An antibody against a bacterial ferredoxin

A lone tyrosine supplies the only aromatic ring at this site on a bacterial ferredoxin, amid acidic side chains, cysteine-bearing loops and small hydrophobic patches. What should an antibody offer such a surface?

The target sequence: MALKIIEECISCGACEPECPNGAISEAEDIYVIDPGHCTECYGFYTTQQCADVCPVEACVKDDKYPETAAELKEKFLSLYPDGHLENTDKWKPPTL

The starting antibody Fv: VH: QVQLVQSGAEVKKPGSSVKVSCKASGGSFDKYLMHWVRQAPGQGLEYLGYIVLSKGKTNYNEKFKGRVTITADKSTSTAYMELSSLRSEDTAVYYCARLYTTKRYGERDYWGQGTMVTVSS VL: DVVMTQSPLSLPVTLGQPASISCRSSQSLLSGNRPSSLYWFQQRPGQSPRRLIYKLSNRTSGVPDRFSGSGSGTDFTLKISRVEAEDVGVYYCMQLVRALATFGQGTKLEIK

This is the structural model for those sequences.
Amino acid sequence: MALKIIEECISCGACEPECPNGAISEAEDIYVIDPGHCTECYGFYTTQQCADVCPVEACVKDDKYPETAAELKEKFLSLYPDGHLENTDKWKPPTL
Amino acid sequence: QVQLVQSGAEVKKPGSSVKVSCKASGGSFDKYLMHWVRQAPGQGLEYLGYIVLSKGKTNYNEKFKGRVTITADKSTSTAYMELSSLRSEDTAVYYCARLYTTKRYGERDYWGQGTMVTVSS
Amino acid sequence: DVVMTQSPLSLPVTLGQPASISCRSSQSLLSGNRPSSLYWFQQRPGQSPRRLIYKLSNRTSGVPDRFSGSGSGTDFTLKISRVEAEDVGVYYCMQLVRALATFGQGTKLEIK
């Protein structure tokens, strides 16, 4: 499942360069996350980098699209067929 | 009106430390990141790192890890950058800045006036 | 580390004429399907820097429309369509794809 950006977003842009998938972009009112490209940082980092950097806690779990670690692994390999998985043994799902 | 006011110039000896302050006024302090950038005399800009002011989360340029510490004090709306084990090549003007857009659609960035740090024996 | 290389490093220009500054990155600045996180800053003599362009081609509020940014992948350009006296200064490109900024060496623009 992807993370999402909620209305508390102040459009500061800090989250965009932190995303390893390039899934974050500026929309008309706030930033948005493309759920098709978000792996919740699975395969890259132990925690969700956008949530870690957001000064107003606007990067949260999207309950609309639940995905398990196994599904996120499949997603990573689909996006990066020759990709190298990192930090998967220490990866933690978003906590909201 | 956002304004960033930095501490005054310093002269330091090699091996010592310097701590530069950056006081913010004219807006919310803790909703943003504070970035630190330096510029050696006659040279270009070099990025040091940032702090997430609300959370204290930092990220440092690998070149300076182990020597740079960035902190913030919400009660005084002040960020700090400390550089230890100073060398002559650390002589530079040090800037604090809010580099990212602070509101949608390209609101301007804000920079402190710069703090000259001179490292000489 | 992403290395940003600018050319020229010194750019004398006649008033009213166009100017063009190149910036090249050692790695692609593409982040998914979105515009490169490439920025341009201006530092006038004796002043702190200010951002001119964010995310490749977007002008910061208050920046005249004679400034434009373009490029893709690893090659980027800042153009000034008609140089004015207040444009004297040093111009820096900056990348922001890997969470930490990296600047080019700077291009000093002078009036001939």

All structures and outcomes here are computed predictions, plausible but untested by measurement. Antibody residues are marked VH or VL, target residues carry no prefix, and numbering runs sequentially along each chain.

How would VH R104K with VL A99G change the antibody's engagement with the target?

Result: Predicted engagement strengthens greatly, and both mutations are carried forward. In CDR-H3, the arginine's salt bridge to D29 gives way to a lysine with no steady contact. In CDR-L3, the alanine rests against E18, whereas glycine only grazes G13 and P17. These contacts do not explain the gain. The antibody shifts on the target, perhaps into a better overall fit, but neither mutation can be credited alone.

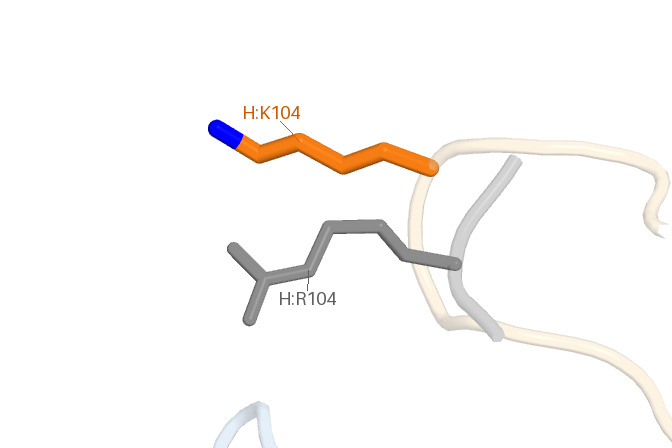
VH R104K, with the old side chain in gray overlaid on the new pose, the new one in orange, and no target residue near enough to appear in blue. The close-ups each come from a single predicted structure, whose polar contacts are dashed; the discussion ignores those that don't recur across predictions.

What are VH K57R, VH T101G and VL L96K likely to do to binding?

Result: They are predicted to enhance it, and this mutant becomes the best design so far. The pose moves again. Where leucine only brushes the target, VL K96 forms a salt bridge with E26 and hydrogen bonds to the tyrosine, Y31, and the S11 backbone. An amine plausibly suits this oxygen-rich spot. VH R57 keeps the lysine's contacts with E18 and V53, while VH G101 stays marginally in touch with I10.

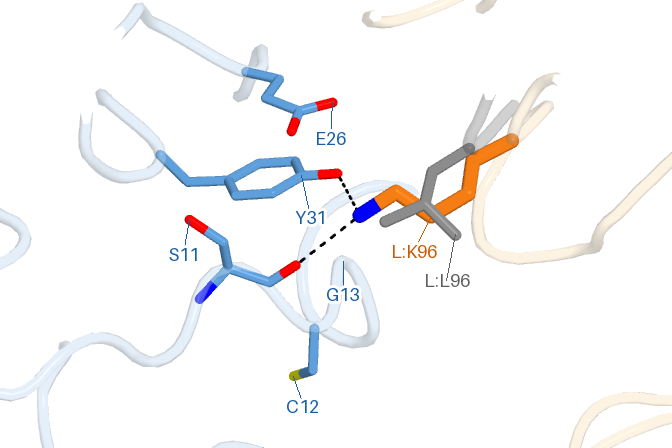
VL L96K with target S11, C12, G13, E26 and Y31.

Can you say what VH L33Q, VL K55S and VL K96F do to the interaction?

Result: They loosen the modelled interaction and are dropped. VH Q33 lies against C12 as leucine does. In CDR-L2, however, serine loses the salt bridge from VL K55 to E26, along with hydrogen bonds to S11 and the E28 and D29 backbone. Phenylalanine likewise forfeits the polar bonds of VL K96. Removing both positive charges beside an acidic stretch is the likely cost.

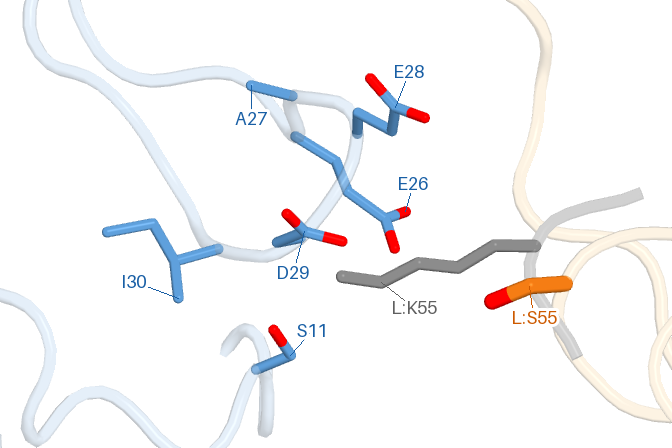
VL K55S with target S11 and E26 through I30.

Is there any binding benefit from VH Y50R, S54T and N59S?

Result: None. Together they are a large predicted liability and are discarded. These CDR-H2 contacts change little: arginine still meets A14, threonine still skims P55, and serine loses only a faint touch on P17. A charge may sit poorly against the nonpolar A14, but the contacts alone do not explain so large a drop.

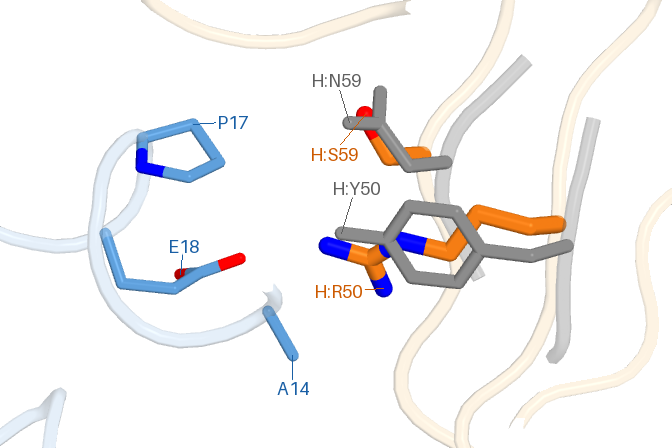
VH Y50R and N59S with target A14, P17 and E18.

How would VL P35V alter engagement?

Result: It strengthens predicted engagement and joins the best design so far. The CDR-L1 proline has no lasting contact, while valine settles against E26, A27 and E28. This mutation stands alone, so it earns the credit. The added packing probably helps, and releasing proline's backbone constraint may too.

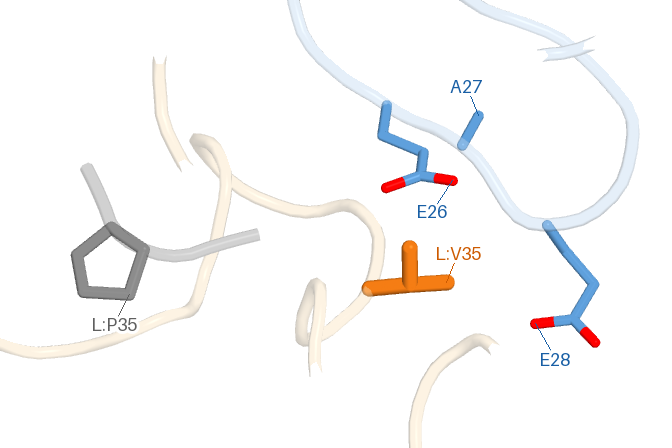
VL P35V with target E26, A27 and E28, the earlier antibody overlaid on the new pose.

What should we expect from VL S31N, N33H and V97S?

Result: Predicted binding is about the same, so they are not kept. VL N31 trades packing on S25 for a hydrogen bond to the E26 backbone. VL H33 newly bonds to S25 and meets A27 and V32, while VL S97 loses a light touch on E16. Elsewhere, VH R57 gains a bond to Q49, but VL Y39 and VL K96 lose theirs to E26, and VL K55 its bond to A27. Gains and losses seem to cancel.

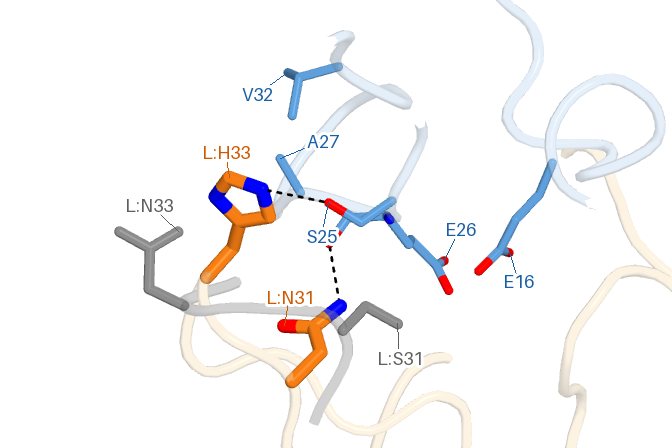
VL N33H and S31N with target E16, S25, E26, A27 and V32.

What would you say VH S54V, VH K103G and VL S31N do to the interaction?

Result: Nothing notable; the computed interaction holds, and the mutant is set aside. Valine sits more fully on P55, glycine gives up the lysine's hydrogen bond to the E7 backbone, and asparagine again reaches the E26 backbone. Hydrogen bonds also appear at VH R57 and VL N33 and disappear at VL Y39 and VL K55, apparently another even trade.

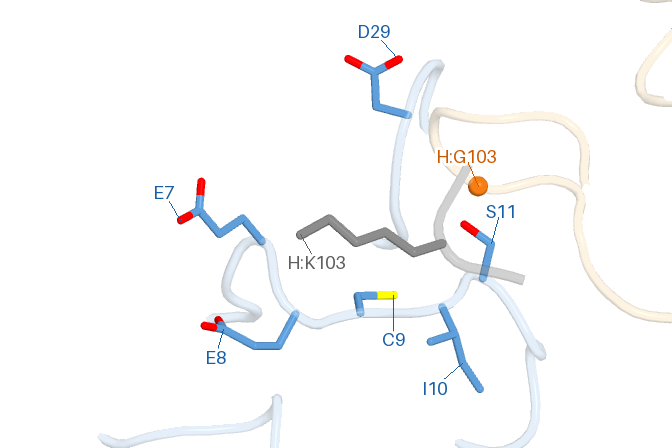
VH K103G with target E7 through S11 and D29.

Does binding benefit from VL K96L?

Result: No, it is a predicted liability, and lysine stays. Restoring leucine replaces the E26 salt bridge and Y31 hydrogen bond with a glancing contact on Y31. New packing of VL R98 against P17 evidently fails to compensate. This reversal isolates the lysine's value and supports the idea that the spot prefers a charged hydrogen-bond donor.

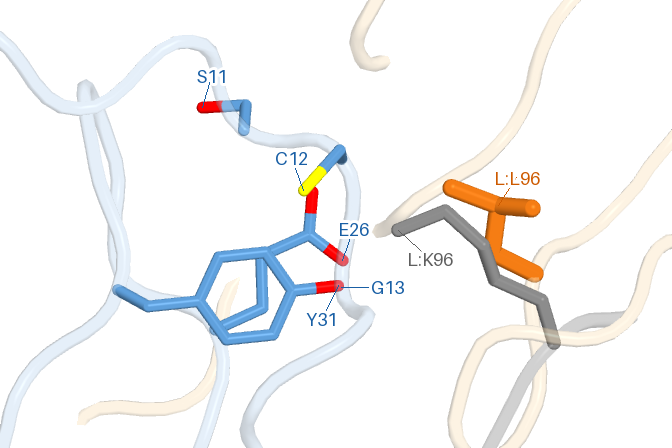
VL K96L with target S11, C12, G13, E26 and Y31.

How would engagement respond to VH V52I, VL S31L and VL G99V?

Result: It weakens sharply in the prediction, and none is retained. VH I52 contacts A14 and V53 instead of V53 and P55. VL L31 has less contact with S25 than serine does, VL V99 presses against P17, and VH R57 loses its packing on E18. Every substitution adds bulk, which may disturb a close fit, though the blame cannot be divided.

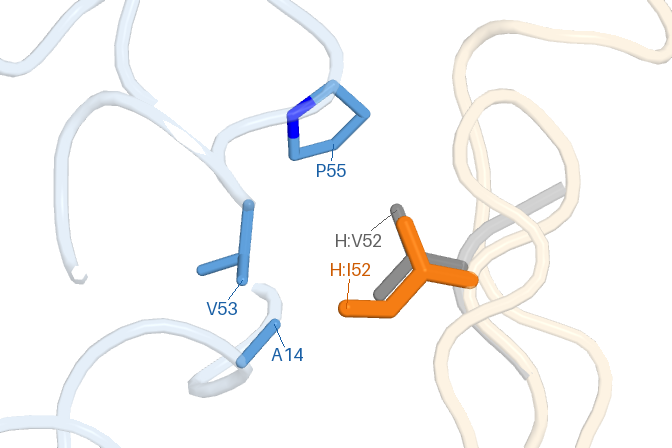
VH V52I with target A14, V53 and P55.

What are VH Y50I and VL S31H likely to do to binding?

Result: They are predicted to diminish it greatly and are left behind. Isoleucine loses the tyrosine's contact with A14, and histidine only skims G22 and S25, where serine fits against S25. Both mutants replacing VH Y50 have now fared badly, suggesting that its ring matters, although neither changes it alone.

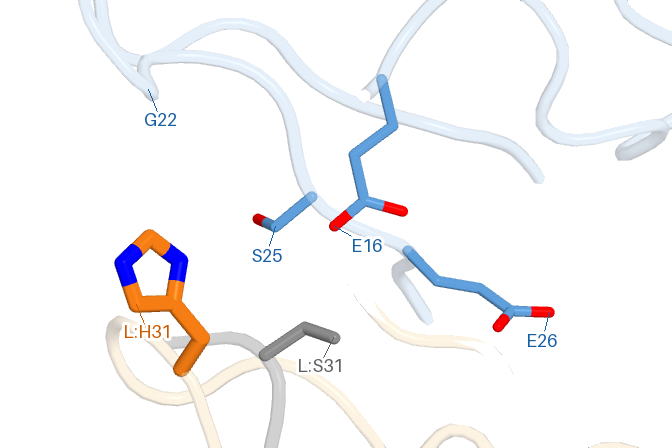
VL S31H with target E16, G22, S25 and E26.

Can you say how VH R57P, VH Y105F and VL Y39M affect the interaction?

Result: They loosen the modelled interaction severely and are rejected. Proline keeps contact with V53 but cannot replace arginine's salt bridge to E18. Methionine loses the tyrosine's hydrogen bond to E26, and VH F105 gains only a brush with D29. Since the VL Y39 bond vanishes in other mutants without net harm, suspicion leans toward the lost charge or proline's rigid backbone.

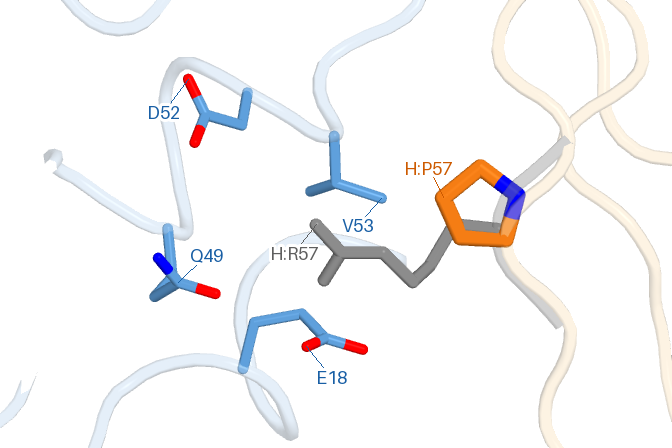
VH R57P with target E18, Q49, D52 and V53.

Any binding benefit from VH T102Q?

Result: No predicted benefit and no harm, so threonine remains. A faint contact with I10 becomes a hydrogen bond between the two backbones, which does not use glutamine's side chain. Meanwhile VL Y39 loses its bond to E26, possibly offsetting the gain.

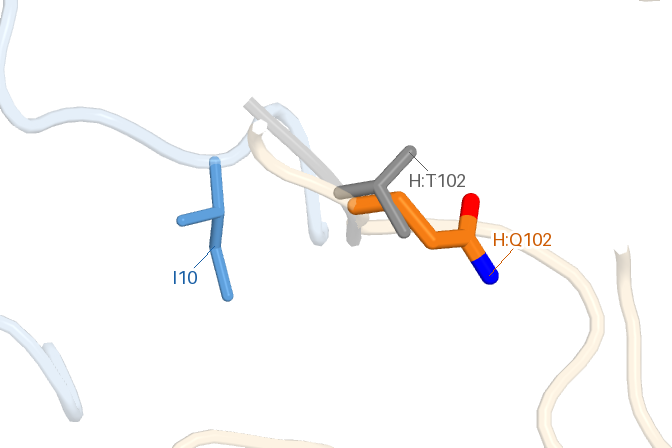
VH T102Q with target I10.

How would VH G101T change engagement?

Result: Predicted engagement is essentially unchanged, and glycine stays. Both residues graze I10, and threonine also brushes S11. The earlier move to glycine therefore probably contributed little. VL K96 loses its E26 salt bridge here without a clear penalty, so that lysine's value may extend beyond this one bond.

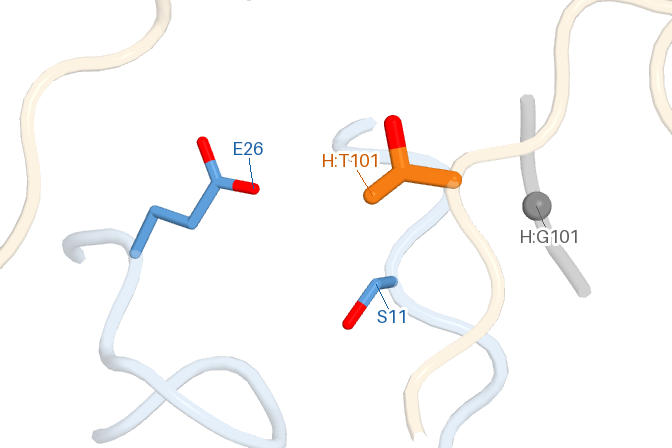
VH G101T with target S11 and E26, the earlier antibody overlaid on the new pose.

What is the likely effect of VH K31Y, VH G101M and VL G99L?

Result: Binding is expected to diminish, and the mutant is dropped. Tyrosine preserves the lysine's contact with V56, and methionine only skirts I10 through C12. Leucine lies against G13, A14 and P17, and VL R98 gains contacts, but VH Y50 leaves A14 and VL K55 loses its S11 bond. Bulk at VL 99 may displace more useful contacts.

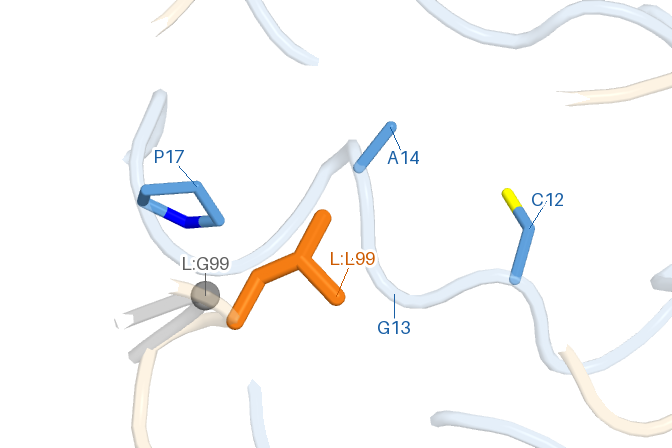
VL G99L with target C12, G13, A14 and P17.

What would you say VH Y50G and V52Y do to the interaction?

Result: The predicted interaction loosens drastically, and neither is kept. The antibody cannot be placed reliably on the target, so its new contacts are unknown. Removing the ring beside A14 while enlarging the valine beside V53 and P55 plausibly leaves a hole next to a crowded spot.

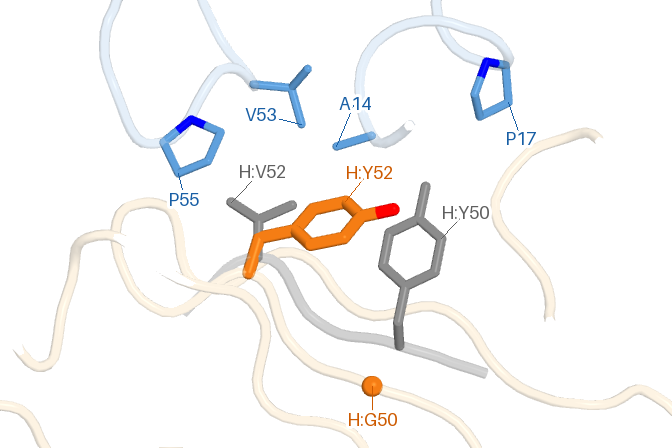
VH V52Y and Y50G with target A14, P17, V53 and P55.

The best design overall carries VH K57R, T101G and R104K with VL P35V, L96K and A99G. It is predicted to bind far better than the start, with a confidently modelled interface.

Its sequence: VH: QVQLVQSGAEVKKPGSSVKVSCKASGGSFDKYLMHWVRQAPGQGLEYLGYIVLSKGRTNYNEKFKGRVTITADKSTSTAYMELSSLRSEDTAVYYCARLYGTKKYGERDYWGQGTMVTVSS VL: DVVMTQSPLSLPVTLGQPASISCRSSQSLLSGNRVSSLYWFQQRPGQSPRRLIYKLSNRTSGVPDRFSGSGSGTDFTLKISRVEAEDVGVYYCMQKVRGLATFGQGTKLEIK

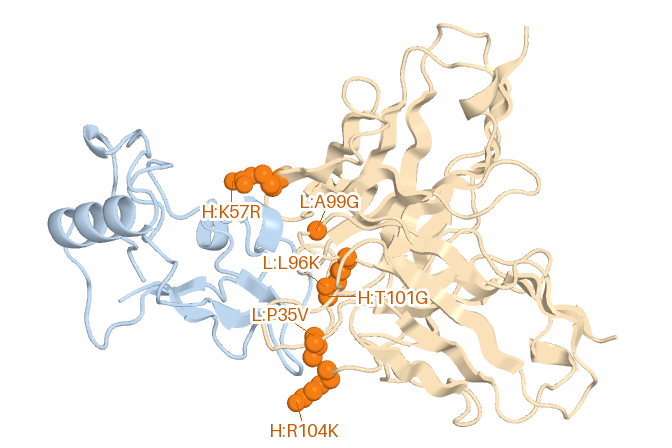
The final complex, with the target pale blue, the antibody pale orange and side chains that differ from the start as orange spheres.

So what does this target want? The predictions favor positive charges and hydrogen-bond donors facing its acidic residues. Lysines at VL 55 and 96 meet E26 and nearby polar groups, supported by VL S37 and VL Y39, while VH R57 pairs with E18 and VH K55 with E57. They also favor compact packing: valine at VL 35 against E26 through E28, valine at VH 52 against V53 and P55, and VH L33 and VH Y50 against A14. The evidence is cleanest for VL K96 and VL V35, each tested alone.

More tentatively, since these mutations come in groups, the predictions favor keeping VL 99 small and avoiding extra bulk at VH 52, proline at VH 57, or loss of VH Y50 or VL K55. They give little reward for a new hydrogen bond that comes at the expense of an existing one.